Biochemist: The target is a putative pre-16S rRNA nuclease from the Parcubacteria group, possibly just one domain, and the binder is an antibody Fv.

Target: MRYLGIDYGRRRIGVAYSDEEGRIAFPDRVIAAGRDEAAIKEIVRLVSGAGAKEIVIGLPLGLDGKETEESGRVRAFARSLGQAAQLPVHLENEILTSRMATHVGVAKEMRDAASAAFILQSYLDKENRS

Starting Fv: VH: QVQLQESGPGLVKPSQTLSLTCTVSAYSISSGSEWNWIRQHPGKGLEWIGYIEGGGGTDYNPSLKSRVTISRDTSKNQFSLKLSSVTAADTAVYYCARGKTIPVPDSWGQGTTLTVSS VL: DIQMTQSPSSLSASVGDRVTITCRASQNVGIFVAWYQQKPGKVPKPLIYSTDRLFSGVPSRFSGSGSGTDFTLTISSLQPEDVATYFCHQYNDLPLTFGAGTKLELK

Predicted starting complex, target first:
Amino acid sequence: MRYLGIDYGRRRIGVAYSDEEGRIAFPDRVIAAGRDEAAIKEIVRLVSGAGAKEIVIGLPLGLDGKETEESGRVRAFARSLGQAAQLPVHLENEILTSRMATHVGVAKEMRDAASAAFILQSYLDKENRS
Amino acid sequence: QVQLQESGPGLVKPSQTLSLTCTVSAYSISSGSEWNWIRQHPGKGLEWIGYIEGGGGTDYNPSLKSRVTISRDTSKNQFSLKLSSVTAADTAVYYCARGKTIPVPDSWGQGTTLTVSS
Amino acid sequence: DIQMTQSPSSLSASVGDRVTITCRASQNVGIFVAWYQQKPGKVPKPLIYSTDRLFSGVPSRFSGSGSGTDFTLTISSLQPEDVATYFCHQYNDLPLTFGAGTKLELK
Repeated sequence: MRYLGIDYGRRRIGVAYSDEEGRIAFPDRVIAAGRDEAAIKEIVRLVSGAGAKEIVIGLPLGLDGKETEESGRVRAFARSLGQAAQLPVHLENEILTSRMATHVGVAKEMRDAASAAFILQSYLDKENRS
Repeated sequence: QVQLQESGPGLVKPSQTLSLTCTVSAYSISSGSEWNWIRQHPGKGLEWIGYIEGGGGTDYNPSLKSRVTISRDTSKNQFSLKLSSVTAADTAVYYCARGKTIPVPDSWGQGTTLTVSS
Repeated sequence: DIQMTQSPSSLSASVGDRVTITCRASQNVGIFVAWYQQKPGKVPKPLIYSTDRLFSGVPSRFSGSGSGTDFTLTISSLQPEDVATYFCHQYNDLPLTFGAGTKLELK
């Protein structure tokens, strides 16, 4: 497993990861968030257990495509996660309308994992086209 | 592909304020990136001046913080550097650069030379 | 501020040689080191991020290694187009800081 995808939220965090070749993203699970320190420790455990070498986290943008206060919170989390995991953390821009589309037909309890997979797949598609 | 272009006066007198502008094309400065100013002194290495985030938050090199302001004009897709009370020590090539990977400047402008001279 | 000390300051090598450039951080920076290539009269070009990850389009003869305080850039087989000044750069802490550079020339 090469990449781990994260959909960061205050209460819930969606997790996805890629195949070994970094081509296809799969939703994995939803973990409880709380304090950022606890969430980071759990993600580091998942990264280590999966043998992930790169992390991708969604950067939420408003409907106008601009950063918001939420974006700033995610940037701070991503920096702390990268330092704790000692891995690269890439931000992938995520527009609210794309997030809503990925939730259509998905059970409520799995929506964050589906969003994480979408975020990760979007990043991988760009990386593999370059 | 994002493109950055610096513009400014080239020559500034001591004690004046340097004002530089970076024009960004093919990418919105309000989106998820960090917009940096970095300078290179003659025959020396690189010095980070500071950045402005897509959301407008700024951070500055503590060695320059008292003299530096970085701002943006989102309607023109530009961000700017003001450096006050310049001296000959501020003579350098000034670059603007985007950091998309946290926080590694990965796309650079062509640079503009600033000379501080009487 | 974290100081980045490069060595050597300059280096001559022949086409095909293995070239090694080192960088030492004054404090632990984890893996958060990047390397830039700057050819005369050109802007810095990113080569490596996070110690050993190549930027897209960078030739595979470039590699990076290290962690903590000691970092290395290696060119496995020097090519004529690799004549440049190379800078290391830490992004663990603000302010972002750079090494003074290593000027690489052909023999």

Where is the site?

Structural biologist: It spans the target's helix from Arg75 to Gln83, the strand around Leu91, and loops bearing Glu67 and Gln86. Antibody numbering is sequential along each chain. All structures and binding outcomes here are computed, not measured.

Biochemist: Does binding survive VH Gly99 to Ala, VH Pro103 to Tyr and VL Ile31 to Thr intact?

Structural biologist: Yes, it is predicted to improve, making this the parent sequence. In CDR-H3, Tyr103 packs and hydrogen-bonds against target Arg79, which proline only grazed, while Ala99 stays out of contact. Thr31 in CDR-L1 loses packing but bonds to target Gln86's backbone. VH Glu34 and Glu53 gain salt bridges to Arg79, the former leaving target Arg75. Engaging Arg79 may explain the gain.

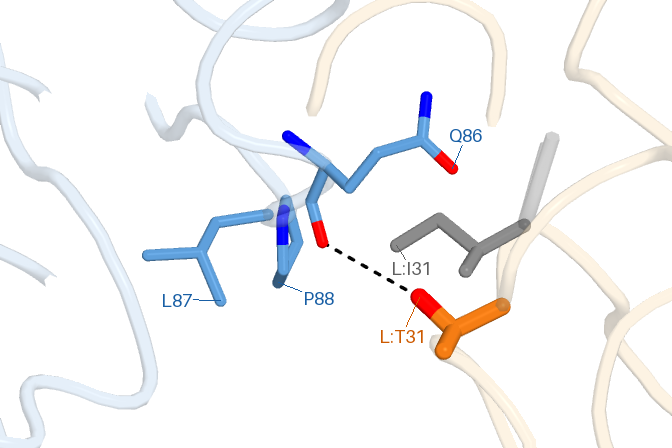
VL Ile31 to Thr beside target Gln86, Leu87 and Pro88, with the old side chain gray, the new orange and the target blue. Here and below, any dashes link polar atoms that lie close in one sampled model; the text goes by what most predictions agree on, which may be fewer bonds.

Biochemist: Do VH Gly32 to Tyr, Gly54 to Tyr and Gly55 to His do anything to binding?

Structural biologist: Yes, predicted binding falls sharply, and no reliable complex emerges. Gly32 in CDR-H1 and Gly55 in CDR-H2 had backbone hydrogen bonds to target Glu67, with Gly54 nearby. Three rings plausibly crowd that close approach.

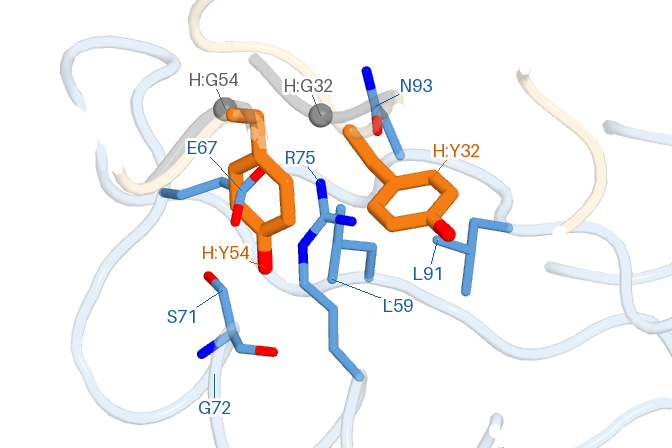
VH Gly32 to Tyr and Gly54 to Tyr, overlaid on the parent's pose near target Glu67 and Arg75.

Biochemist: How would binding shift with VH Tyr103 to Asn, VL Thr31 to Ile and VL Asp93 to Ser?

Structural biologist: It would likely weaken greatly. Asn103 only brushes target Arg79, losing tyrosine's bond and packing, although Ile31 restores packing on target Gln86. Position 93 in CDR-L3 has no lasting contact either way.

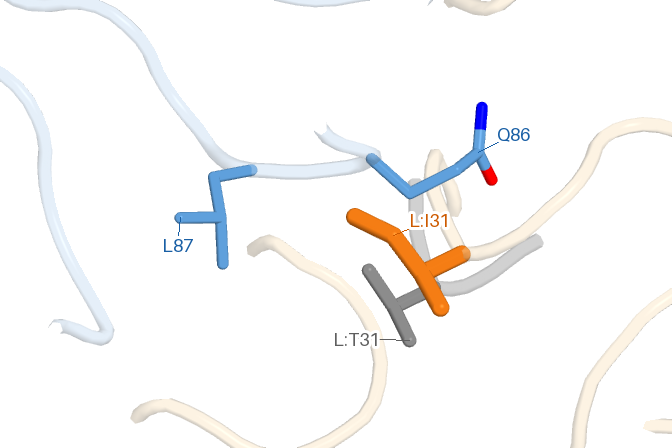
VL Thr31 to Ile beside target Gln86 and Leu87.

Biochemist: If the parent carried VH Tyr103 to Asn, VL Thr31 to Ile and VL Tyr91 to His, would binding get stronger?

Structural biologist: Yes, in the prediction, and this becomes the parent sequence. Now Asn103 does hydrogen-bond to target Arg79, and Ile31 again packs on Gln86. His91 in CDR-L3 loses tyrosine's faint touch on target Pro88. The previous variant shares two swaps, so having His91, keeping Asp93, or both seems to matter, perhaps by positioning neighbouring loops.

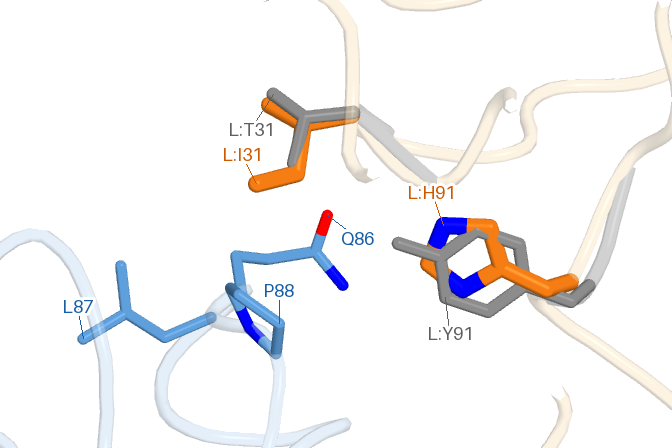
VL Thr31 to Ile and Tyr91 to His near target Gln86, Leu87 and Pro88.

Biochemist: If we introduced VH Tyr27 to Gln, Ser31 to Glu and Tyr51 to Lys, should we expect improvement?

Structural biologist: No, expect no meaningful change, so the parent stays. In CDR-H1, Gln27 drops the hydrogen bond to target Asn93, but Glu31 supplies one, where serine lay against target Leu61. Lys51 in CDR-H2 loses the bond to Arg79, while VL Arg53 regains a salt bridge to target Glu54. Gains and losses may cancel.

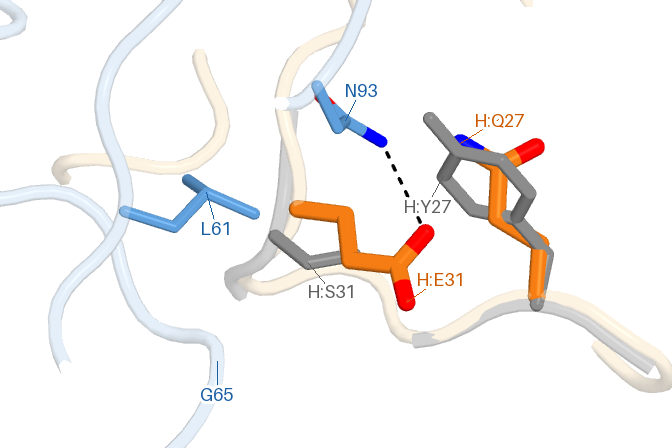
VH Ser31 to Glu and Tyr27 to Gln near target Leu61, Gly65 and Asn93.

Biochemist: Characterise the outcome of VH Ser33 to Pro, VH Gly55 to Asp and VL Ile31 to Met.

Structural biologist: Impaired binding is predicted. Pro33 in CDR-H1 loses serine's backbone bond to target Arg75. Asp55 replaces a bond to target Glu67 with a nearby negative charge, which should repel it. Met31 scarcely reaches Gln86, which isoleucine held. Any of these could contribute.

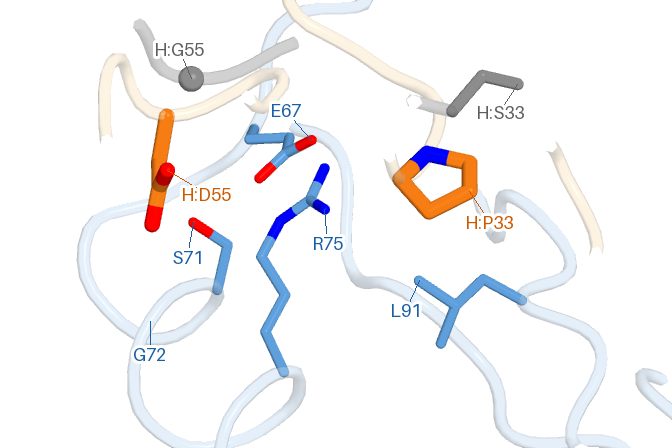
VH Gly55 to Asp and Ser33 to Pro near target Glu67 and Arg75.

Biochemist: Does binding survive VH Ser30 to Thr, VH Ile102 to Leu and VL Leu94 to Phe intact?

Structural biologist: No, modelled binding weakens. Thr30 in CDR-H1 keeps serine's contacts with target Lys66 and Glu67. Leu102 in CDR-H3, like isoleucine, nestles against target Ala78, Arg79, Val89 and Leu91. Phe94 in CDR-L3 adds a glancing touch on Arg79. These contacts don't explain the decline.

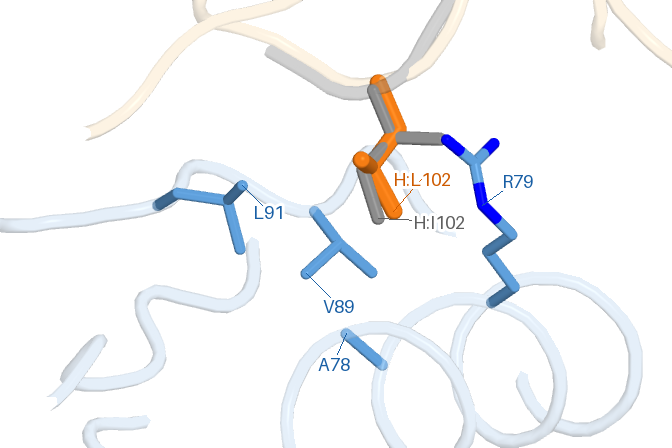
VH Ile102 to Leu among target Ala78, Arg79, Val89 and Leu91.

Biochemist: Do VH Gly32 to Tyr, VL Tyr49 to Asn and VL Asn92 to Thr affect binding at all?

Structural biologist: Yes, they weaken it severely in the prediction. Tyr32 finds packing around target Leu59 and Leu91, but VH positions 30, 32 and 33 all lose backbone bonds, suggesting a displaced loop. Asn49, in the framework, gives up tyrosine's hold on target Glu54, Pro88 and His90. Thr92 in CDR-L3 preserves both bonds to target Gln83.

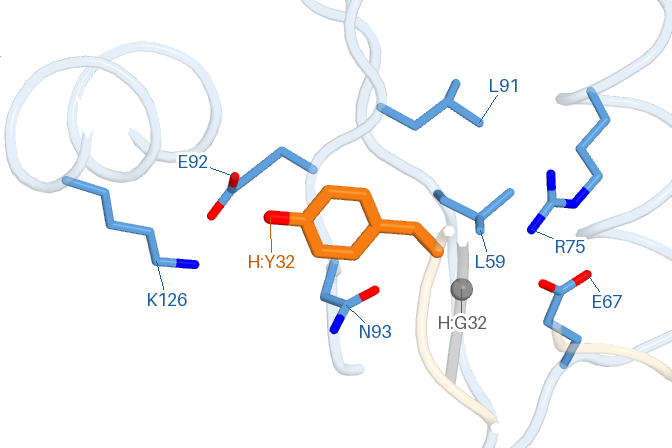
VH Gly32 to Tyr near target Leu59, Glu67, Leu91 and Asn93.

Biochemist: How would binding shift with VH Gly57 to Ser, VH Ala99 to Gly and VL Phe55 to His?

Structural biologist: It would probably strengthen, and this is the new parent sequence. None of these positions, in CDR-H2, CDR-H3 and CDR-L2 respectively, steadily touches the target before or after. VL Arg53 gains packing on target Pro88, while VL Tyr49 loses some on Glu54. The benefit may be indirect, through loop shape.

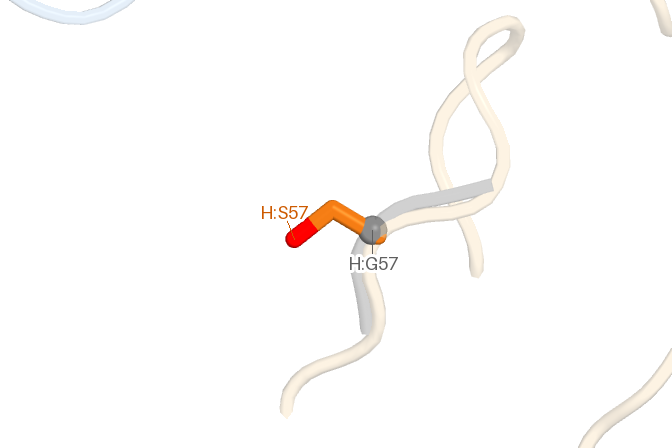
VH Gly57 to Ser, with no target residue close enough to draw.

Biochemist: With VH Ser30 to Met, VH Gly32 to Ser and VL Gly30 to Ser, would binding get stronger?

Structural biologist: No, it is expected to weaken instead. VL Ser30 leans more closely on target Gln86, and VH Ser32 bonds to target Asn93. However, VH positions 30, 32 and 54 all release target Glu67, and VH Tyr27 releases Asn93. The new contacts apparently cannot compensate.

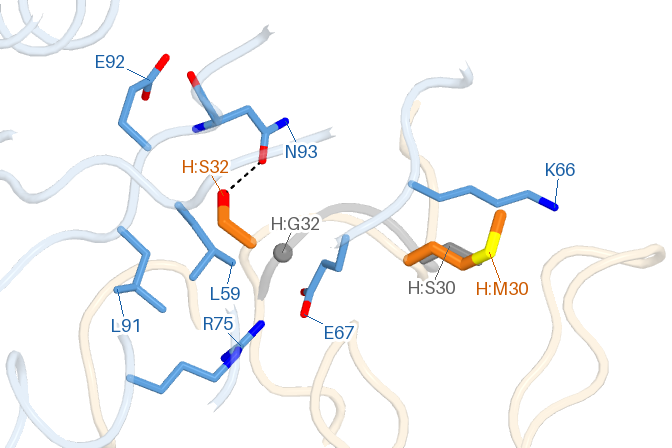
VH Gly32 to Ser and Ser30 to Met near target Lys66, Glu67 and Asn93.

Biochemist: Should we expect improvement from VH Ser30 to Val, VL Ser50 to Phe and VL Asn92 to Ile?

Structural biologist: No, expect a steep decline. Val30 keeps serine's contacts, and Phe50 in CDR-L2 still rests on target Pro88. Nonpolar Ile92 trades a side-chain hydrogen bond to Gln83 for packing. In CDR-H3, Lys100 and Thr101 lose bonds to target Leu91 and His90, so the added bulk may unseat that loop.

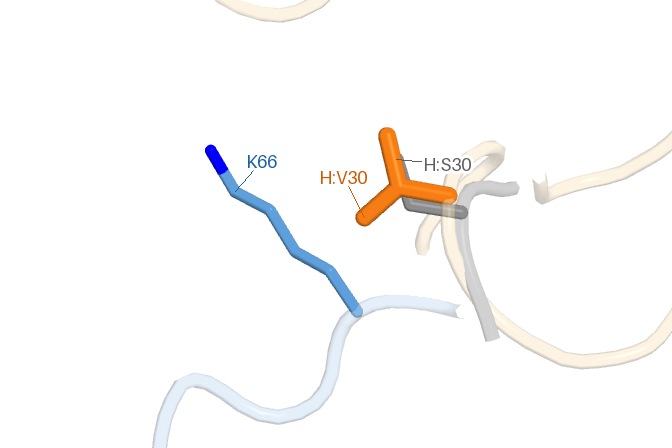
VH Ser30 to Val beside target Lys66.

Biochemist: Characterise the outcome of VH Ser33 to Thr, VL Ile31 to Thr and VL Phe32 to Ser.

Structural biologist: Heavily impaired binding is predicted. Thr33 retains the bond to Arg75, but CDR-L1 loses its packing on Gln86 and Leu87: Thr31 only hydrogen-bonds, and Ser32 loses contact. VL Arg53 also ends up near the like-charged target Arg2. Since Thr31 featured in an improved variant, losing the phenylalanine is the likelier cause.

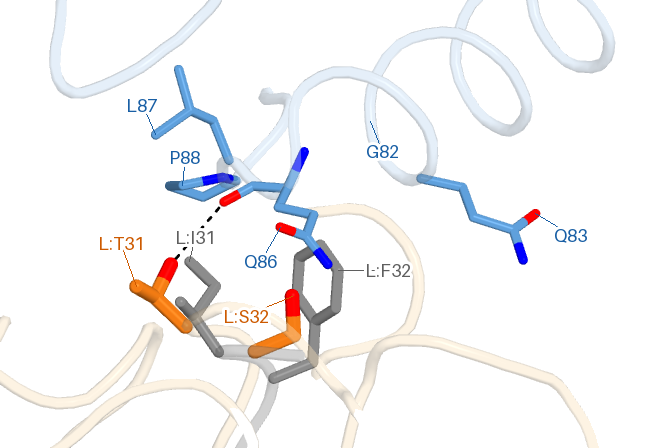
VL Phe32 to Ser and Ile31 to Thr near target Gln86 and Leu87.

Biochemist: Does binding survive VH Gly54 to Ser, VL Arg53 to Lys and VL Leu94 to Pro intact?

Structural biologist: No, the computed loss is large. Ser54 merely rests against Glu67, and both its backbone bond and VH Gly32's disappear. Lys53 in CDR-L2 packs on target Lys53, Glu54 and Pro88 but lacks arginine's bond to the target backbone. Position 94 remains out of contact, though proline could reshape its loop.

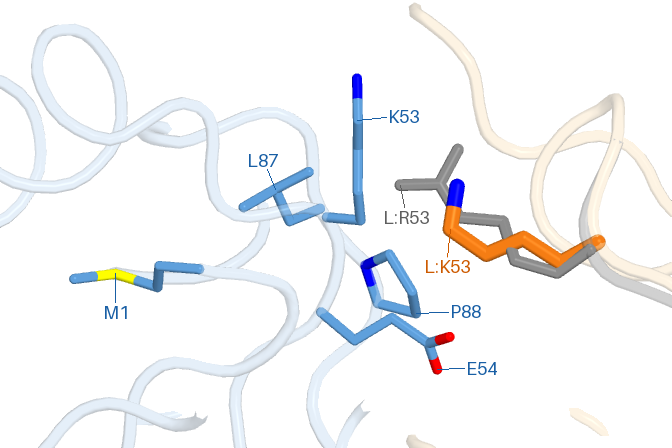
VL Arg53 to Lys near target Lys53, Glu54 and Pro88.

Biochemist: Do VH Ser30 to Tyr, VL Tyr49 to Phe and VL Ser50 to Ala do anything to binding?

Structural biologist: Not really, the prediction is neutral, and the parent stays. Tyr30 keeps the Lys66 and Glu67 contacts, and Ala50 still meets Pro88. Phe49 forfeits the bond to Glu54 but keeps packing on Pro88 and His90, suggesting the ring matters more than the hydroxyl.

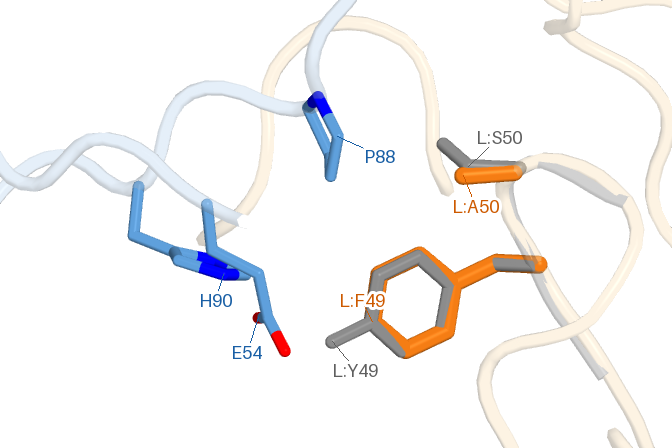
VL Tyr49 to Phe and Ser50 to Ala near target Glu54, Pro88 and His90.

Biochemist: Which design comes out best?

Structural biologist: The one differing from the start by VH Gly57 to Ser, VH Pro103 to Asn, VL Phe55 to His and VL Tyr91 to His. Its predicted binding is far better, with a confidently modelled interface.

Final Fv: VH: QVQLQESGPGLVKPSQTLSLTCTVSAYSISSGSEWNWIRQHPGKGLEWIGYIEGGGSTDYNPSLKSRVTISRDTSKNQFSLKLSSVTAADTAVYYCARGKTINVPDSWGQGTTLTVSS VL: DIQMTQSPSSLSASVGDRVTITCRASQNVGIFVAWYQQKPGKVPKPLIYSTDRLHSGVPSRFSGSGSGTDFTLTISSLQPEDVATYFCHQHNDLPLTFGAGTKLELK

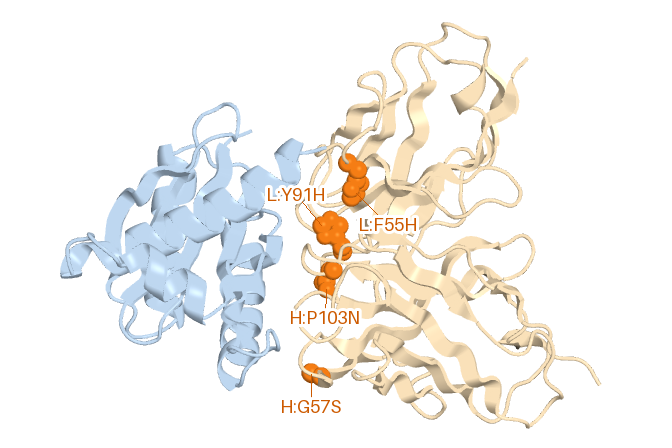
The final complex, target pale blue and binder pale orange, with side chains differing from the start as orange spheres.

Biochemist: What does this target want from a binder?

Structural biologist: The swaps came in groups, so individual preferences are inferred. The predictions favor glycines at VH 32, 54 and 55, letting the backbone reach target Glu67. Target Arg75 and Arg79 suit acidic and hydrogen-bonding partners: VH Glu34, Glu53 and Asn103. CDR-H3 pairs its backbone with the target's strand, with Ile102 providing hydrophobic packing.

On VL, they favor hydrophobic Ile31 and Phe32 against target Gln86 and Leu87, an aromatic ring at 49 and a small residue at 50 beside Pro88, Arg53 reaching the target backbone, and a polar side chain at 92 for Gln83. They argue against bulk or negative charge at those glycines, stripping away the VL rings at 32 and 49, and trading backbone hydrogen bonds for extra packing.